Q: What surface of the target does this nanobody cover?

A: The target is a bacterial DUF960 domain-containing protein. The nanobody covers a helical face that mixes acidic and aromatic side chains, along with neighbouring strands and a loop.

Q: Here is the target: MAFSNTRRRYASFDTVASIPGEVIDAFWFIIDHHLKGVFPLETIINFDLVNSGNLLSIRFSQDNSPTTILVDFGYPFNPEWPLHYRAVDNMGRETIMTAREM

And here is the starting nanobody: QVQLVESGGGMVQPGGSLRLSCAASGFTFSDYWMSWVRRAPGKGPEWVSTIGRSGIFTSYADSVKGRFTISRDNAKNTLYLQMNSLKPEDTALYYCTAERFPYYYDDGEPEDYWGQGTQVTVSS

Computed backbone of the complex, before any changes:
């Protein structure tokens, strides 16, 4: 299963330049605490930043599954952030990148 | 020596309130996301709430939303859980946990720490 044998984690340059490190942390939090071991993950998974009443929510999805999970955070939403991200697992090298980099 | 020491547990009636504290030492507290996890009798661990490094990011399990409030004081290296409107289902041993999310491989330090827990009992 993807994301189950983590060796090293990365964030792409565009991701690091675009959003606060704590928001990047939140993608890993969702993977580790809501996804892996609970739901079969593919090697590429989607994250979307969602504006929920001026607060951040993050939506997980996968292209080949109708399942989505929305996680609410008490963090202020910034409309200037890119909204769409991918997490990619390449044999334990796990990378967060913006969808526009792919 | 890394330590996470929970306190503030006790016995309380349904509808009551408790405030849990977790005193942290031996690591850079402000680098860690902090969580509360509980274990009810005969059940596995259940995630309750998480707070990000700055104290701004918060997330709650559906079963506690609106009743529990997580907070932290990075100057005092202390994590808190305010528990209101307590129910018998909240009876559990409550653990404080600390976790890092490095995204540029670094020094190989442990990524998580756990406390020993504090007991919360809600009964009439």
């Amino acid at each position: 299963m993807a994301f189950s044998n983590t060796r090293r984690r990365y964030a792409s340059f565009d991701t690091v330049a675009s959003i606060p490190g704590e928001v990047i942390d939140a993608f890993w939090f969702i993977i580790d605490h809501h996804l892996k071991g609970v739901f079969p993950l593919e090697t590429i998974i989607n994250f979307d930043l969602v504006n929920s009443g001026n607060l951040l929510s993050i939506r997980f999805s996968q292209d080949n599954s109708p399942t989505t999970i929305l996680v609410d955070f008490g963090y202020p939403f910034n409309p200037e952030w890119p909204l769409h991200y991918r997490a990619v697992d390449n044999m334990g090298r796990e990378t967060i990148m913006t969808a526009r980099e792919m | 020596q890394v330590q996470l020491v929970e306190s503030g547990g006790g016995m309380v009636q349904p509808g009551g309130s408790l405030r849990l504290s977790c005193a942290a030492s031996g690591f850079t507290f402000s680098d860690y996301w902090m969580s509360w996890v509980r274990r009810a009798p005969g059940k596995g661990p259940e995630w309750v709430s998480t707070i990000g490094r700055s104290g701004i990011f918060t997330s709650y399990a559906d079963s506690v939303k609106g009743r529990f409030t997580i907070s932290r004081d990075n100057a005092k290296n202390t994590l808190y859980l305010q528990m209101n409107s307590l129910k018998p289902e909240d009876t559990a041993l409550y653990y404080c946990t600390a976790e890092r999310f490095p995204y540029y491989y670094d020094d190989g330090e442990p990524e998580d720490y756990w406390g020993q827990g504090t007991q919360v009992t809600v009964s009439s």

How are its variants judged?

A: Each is compared with the template, the best design so far. All structures and binding effects here are computed, not measured. Swaps are always in the binder, and numbering runs sequentially along each chain, not by an antibody scheme.

Q: The first variant has F57L and Y105A. In CDR2, F57 rests against target E22, V23, A26, L56, F73 and Y75; in CDR3, Y105 grazes target R9. Is the binder worse after these swaps?

A: No, it is predicted to bind better, and it becomes the template. L57 keeps target E22, F73 and Y75, while A105 brushes target R8 and Y10. Leucine seems sufficient for this patch, though either swap could supply the gain.

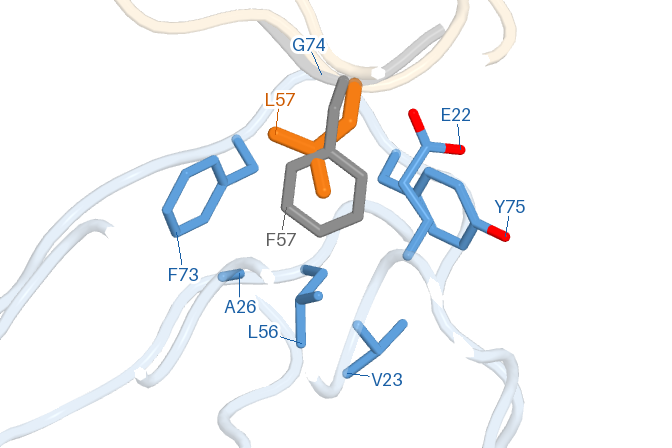
F57L beside target E22, F73 and Y75, with the old side chain gray, the new one orange and target residues blue. Only one of the repeated predictions is pictured each time, with dashes for its possible hydrogen bonds; the description keeps to bonds found in a majority of the models.

Q: T50 lies against target F29, and P102 just reaches target R9. How would T50W with P102E change the interaction?

A: It would weaken it greatly, by prediction. No reliable bound arrangement emerges, so there are no new contacts to read. Tryptophan may crowd target F29, or losing proline may loosen CDR3.

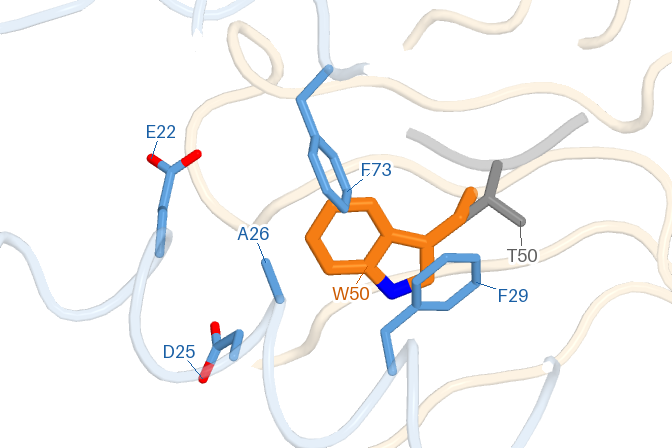
T50W near target A26, F29 and F73.

Q: W33, in CDR1, hydrogen-bonds to target D25 and presses on D25, A26 and F29; P102 grazes target R9. Claim: W33R with P102Q beats the template. Agree or disagree?

A: Disagree; modelled binding is far worse, with no dependable placement. Arginine might suit the nearby acids, but it probably cannot replace the broad indole ring. The lost proline may also contribute.

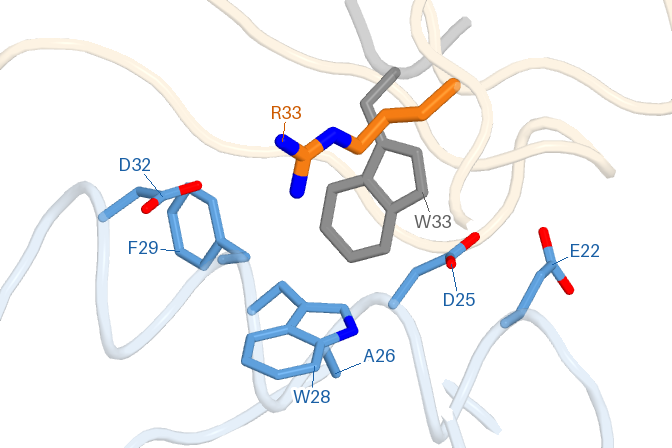
W33R near target D25, A26 and F29.

Q: E99 touches and hydrogen-bonds to target H33, close to the like charge of target D32. With E99L, plus W33M at the tryptophan on the target helix, does the binder hold on as well?

A: No, it is expected to hold on much less well, and its position becomes uncertain. Any relief of charge repulsion seems outweighed by losing the ring, the hydrogen bonds or both.

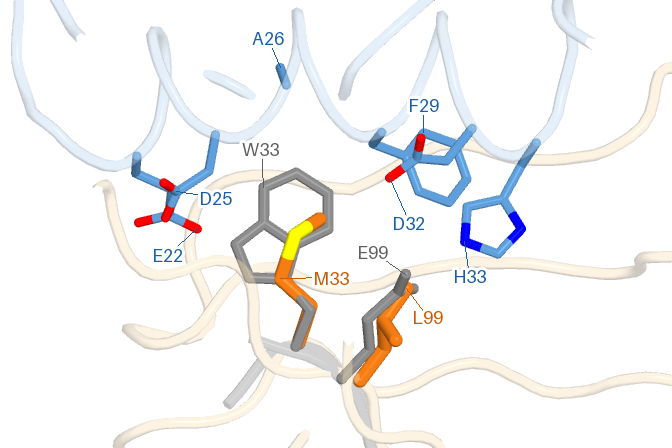
W33M and E99L with target D25, F29, D32 and H33.

Q: T58 makes a backbone-to-backbone hydrogen bond with target G74, and E99 bonds to target H33. Is the variant with T58A and E99A worse than the template?

A: Yes, far worse in the predictions, and it cannot be placed with confidence. Alanine can still make a backbone bond, which casts suspicion on E99A, but the swaps are not separated.

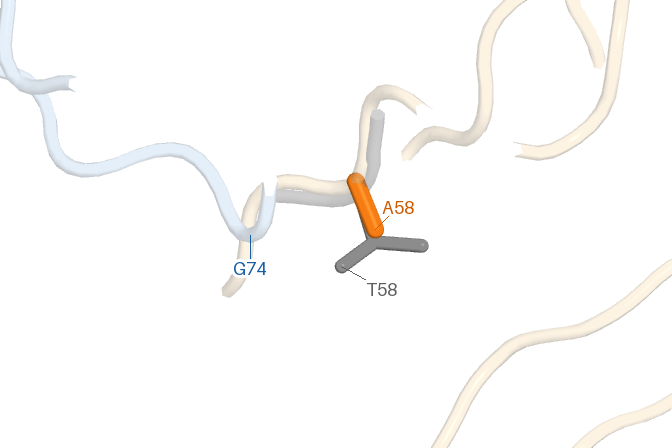
T58A beside target G74.

Q: S59 sits against target F73. Does S59I, with E99T opposite target H33, make a stronger binder?

A: No, it is predicted to be weaker. I59 reaches target F29 as well as F73, but T99 has no lasting contact. The added hydrophobic packing may not repay the lost bond to target H33.

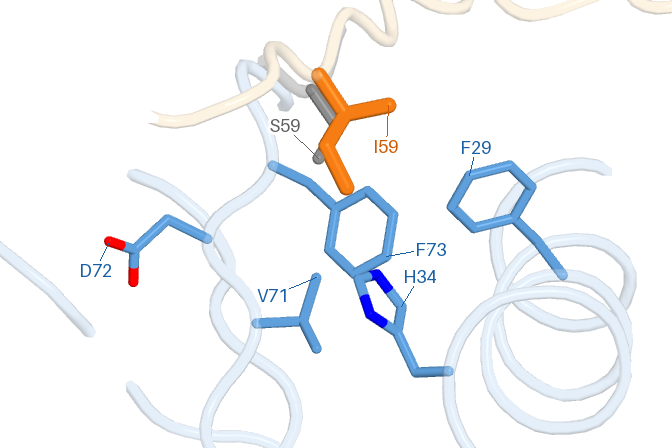
S59I near target F29, D72 and F73.

Q: G52 skims target E22, while F101 nestles against target D25, W28 and F29. Is the binder worse after G52R and F101M?

A: Yes, computed binding is much worse, with no trustworthy complex. Arginine may not fit where glycine sits, and methionine lacks a flat ring to lay against the target's aromatic residues.

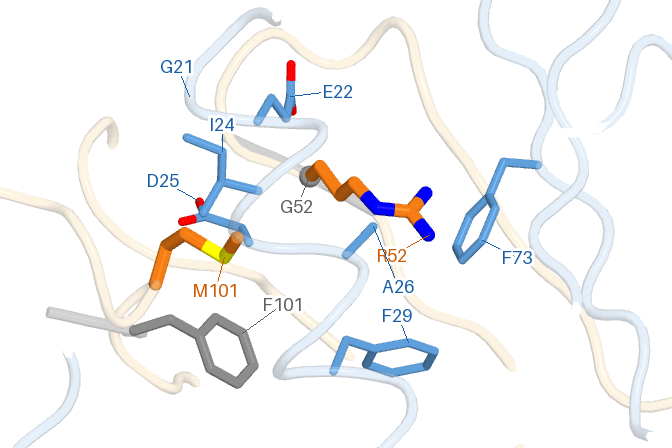
F101M and G52R laid onto the template's pose, near target E22, D25 and F29.

Q: A105 lightly touches target R8 and Y10, and D106 grazes target R8. How would A105F with D106Y change the interaction?

A: It is expected to weaken it. F105 only brushes target R9 and Y10, and Y106 target R8 and R9. The rings apparently add bulk without finding a surface to bury against.

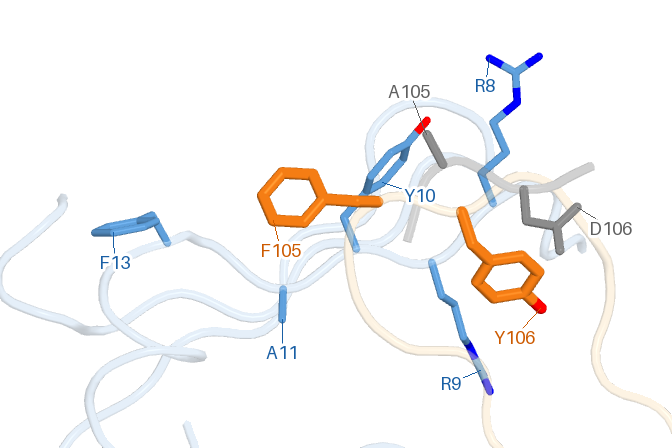
A105F and D106Y beside target R8, R9 and Y10.

Q: S54 hydrogen-bonds to target E22 through both backbone and side chain, and E99 engages target H33. Claim: S54H with E99Y improves on the template. Agree or disagree?

A: Disagree; it is predicted to bind worse. H54 merely leans on target E22, and Y99 bonds to target D32 instead of H33. Binder R53 loses its bond to target G21, and binder Y103 its packing with target A11 and I24, suggesting that the larger residues disturb their neighbours.

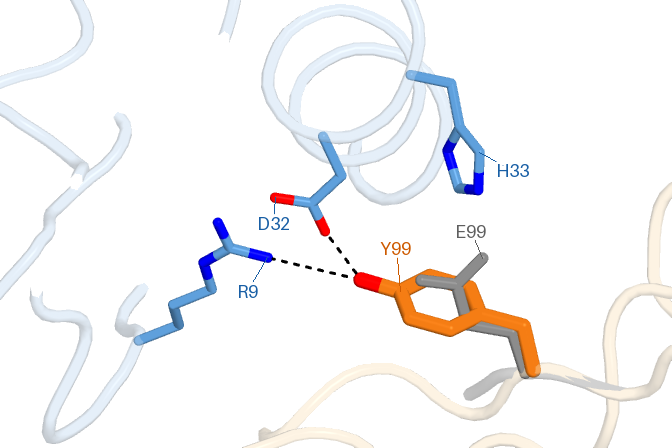
E99Y near target R9, D32 and H33.

Q: E99D shortens the acid that meets target H33, and A105Q replaces the alanine skimming target R8 and Y10. Does this variant hold on as well?

A: No, its modelled grip is weaker. D99 keeps the bond to target H33 but loses the packing, and Q105 grazes target R9. Binder Y103 gains a backbone bond with target Y10 and binder D106 settles against target R8, while binder R53 loses target G21. Glutamate's reach may matter, or glutamine may be too large.

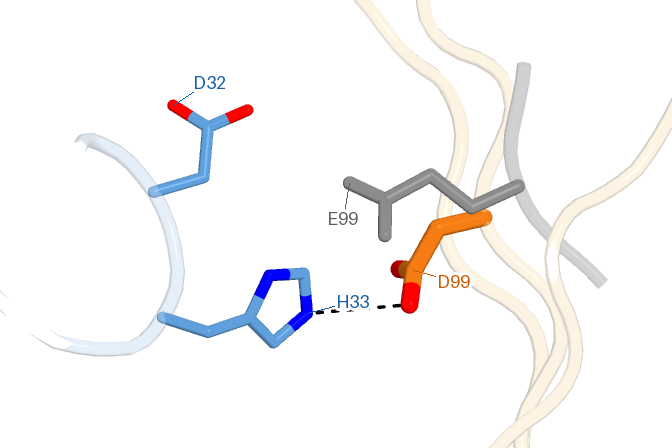
E99D beside target D32 and H33.

Q: Y103 lies against target Y10, A11 and I24, sharing a backbone bond with A11, and W33 covers the target helix. Is the variant with W33K and Y103D worse at binding?

A: Yes, far worse by prediction, with no credible docked position. Two aromatic residues become charged ones, which probably removes much of the buried surface.

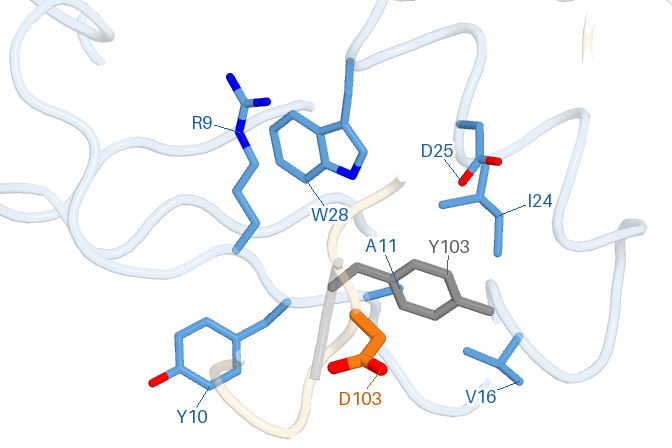
Y103D laid onto the template's pose, near target Y10, A11 and I24.

Q: G55 just reaches target E22, and W33 spans target D25, A26 and F29. Is the variant with W33H and G55V stronger?

A: No, it is computed to be much weaker, and its placement is unresolved. Histidine may be too small to stand in for tryptophan, and valine may strain a turn that suits glycine.

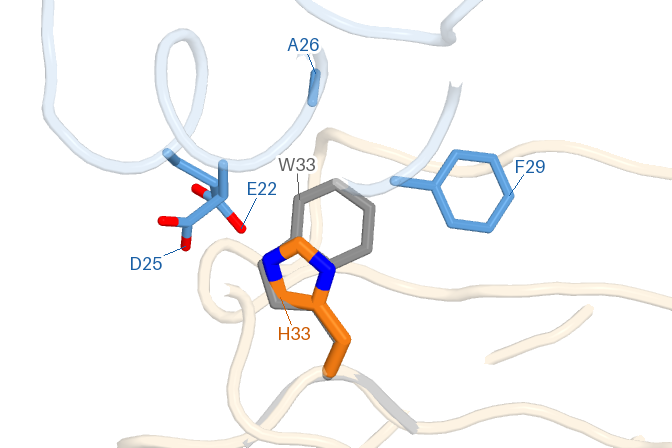
W33H laid onto the template's pose, near target D25, A26 and F29.

Q: F101 meets target D25, W28 and F29, while D106 brushes target R8. Is the binder worse after F101L and D106F?

A: Yes, it is predicted to bind far worse, without a convincing complex. As with methionine, a hydrophobic chain at 101 may not replace the ring, though both variants carry a second swap.

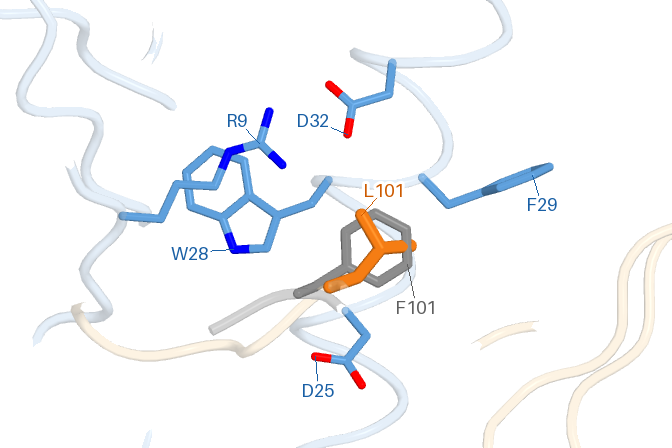
F101L near target D25, W28 and F29.

Q: A105 grazes target R8 and Y10, and D112 has no persistent target contact. How would A105G with D112E change the interaction?

A: It is predicted to strengthen it, and both swaps join the template. Neither G105 nor E112 touches the target steadily, so the contacts do not explain the gain. Glycine might let CDR3 settle more easily.

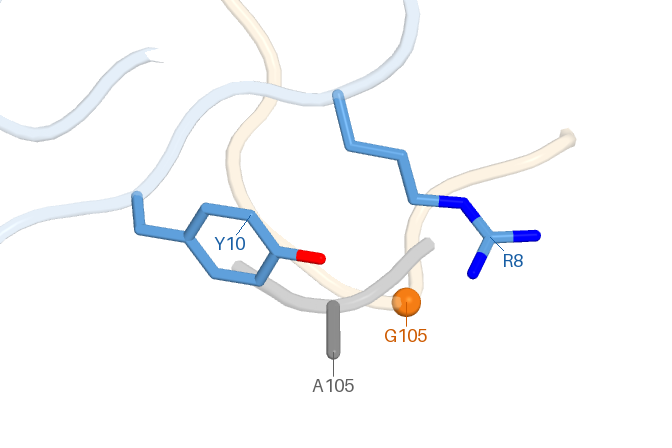
A105G beside target R8 and Y10.

Q: R53 forms a salt bridge with target D25 and hydrogen bonds with target G21 and E22; G52 skims that E22. Claim: G52N with R53Y beats the new template. Agree or disagree?

A: Disagree; modelled binding is worse. N52 gains a bond to target E22, but Y53 only brushes target E22 and D25. Binder W33 also loses its bond to target D25 and its packing with E22 and A26. This acidic patch likely prefers a positive partner.

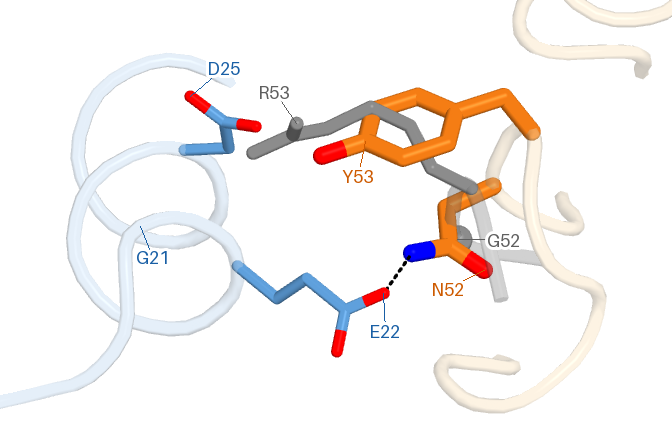
R53Y and G52N with target G21, E22 and D25.

Q: L57 rests on target E22, F73 and Y75, and E99 on target H33. With L57I and E99L, does the binder hold on as well?

A: No, it is expected to hold on far less well. I57 loses target Y75, and L99 finds no steady partner. Binder T58 and S59 let go of target D72, F73 and G74, while S59 picks up target F29 and binder W47 target H33. CDR2 seems to slip from the strand's edge.

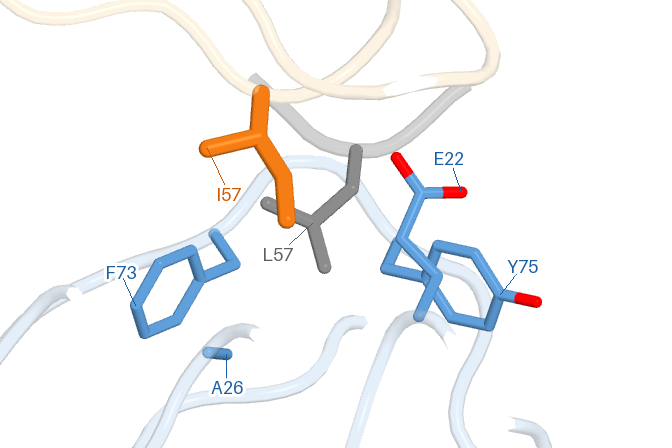
L57I near target E22, F73 and Y75.

Q: S54 hydrogen-bonds to target E22, and Y104 pairs its backbone with that of target R9. Is the variant with S54D and Y104F worse than the template?

A: No, it is predicted to be better, and both swaps carry forward. F104 keeps the backbone bond, while D54 sits near the like charge of target E22. That E22 gains a salt bridge with binder R53 and trades packing for a hydrogen bond with binder W33, although R53 loses target G21. This rearrangement may outweigh the repulsion, but neither swap can be credited alone.

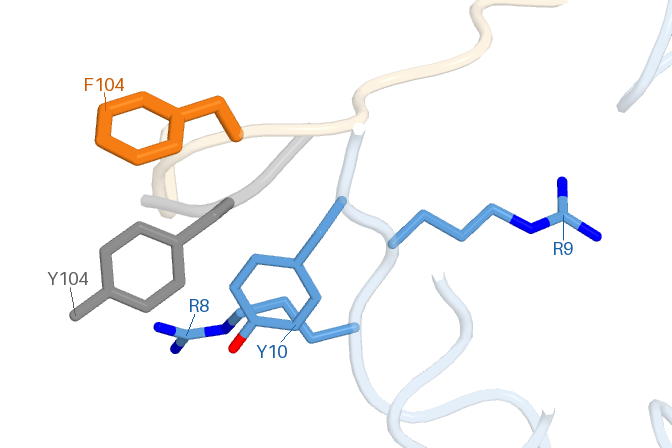
Y104F beside target R8, R9 and Y10.

Q: Y103 now lies along target R9, Y10, A11 and I24, with a backbone bond to Y10, and L57 meets target E22, F73 and Y75. Is the variant with L57Q and Y103Q stronger?

A: No, its predicted binding is much weaker, and no reliable arrangement emerges. Polar, flexible glutamine is probably a poor match for one or both of these largely hydrophobic patches.

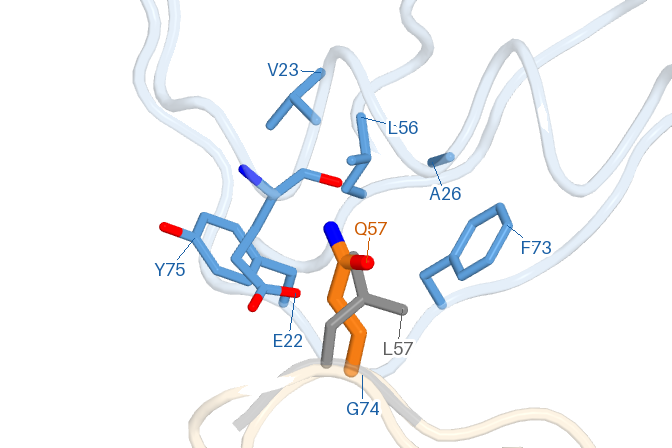
L57Q near target E22, F73 and Y75.

Q: Which design comes out best overall?

A: The one that differs from the start by S54D, F57L, Y104F, Y105G and D112E: QVQLVESGGGMVQPGGSLRLSCAASGFTFSDYWMSWVRRAPGKGPEWVSTIGRDGILTSYADSVKGRFTISRDNAKNTLYLQMNSLKPEDTALYYCTAERFPYFGDDGEPEEYWGQGTQVTVSS

It is predicted to bind far better than the start, with moderate confidence in the modelled interface.

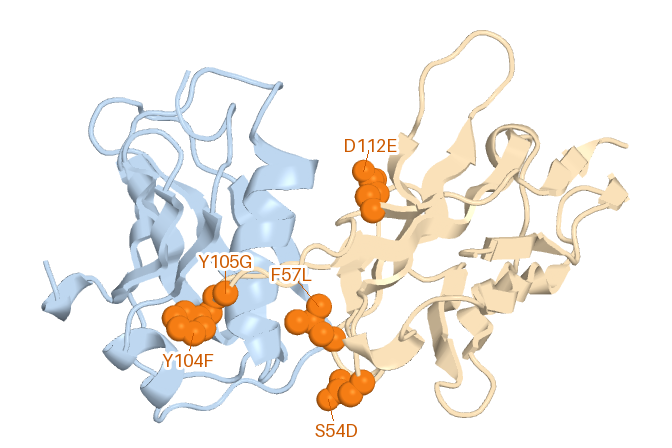
The whole final complex, target pale blue and binder pale orange, with side chains that differ from the start as orange spheres.

Q: So what does this target want from a binder?

A: The predictions favor an aromatic core: binder W33 and F101 on the target helix around D25 and F29, and binder Y103 against target Y10, A11 and I24. They also favor arginine at 53 facing target E22 and D25, glutamate at 99 reaching target H33, and leucine at 57 against target F73 and Y75. At the edges, binder T58, S59, Y103 and F104 bond to the target's backbone, binder W47 meets target F29 and H34, and binder K65 pairs with target D72.

They disfavor replacing the core rings, changing the glutamate at 99, and adding bulk at binder positions 50, 52, 55, 105 or 106. Because every variant pairs two swaps, each preference at a single position remains an inference.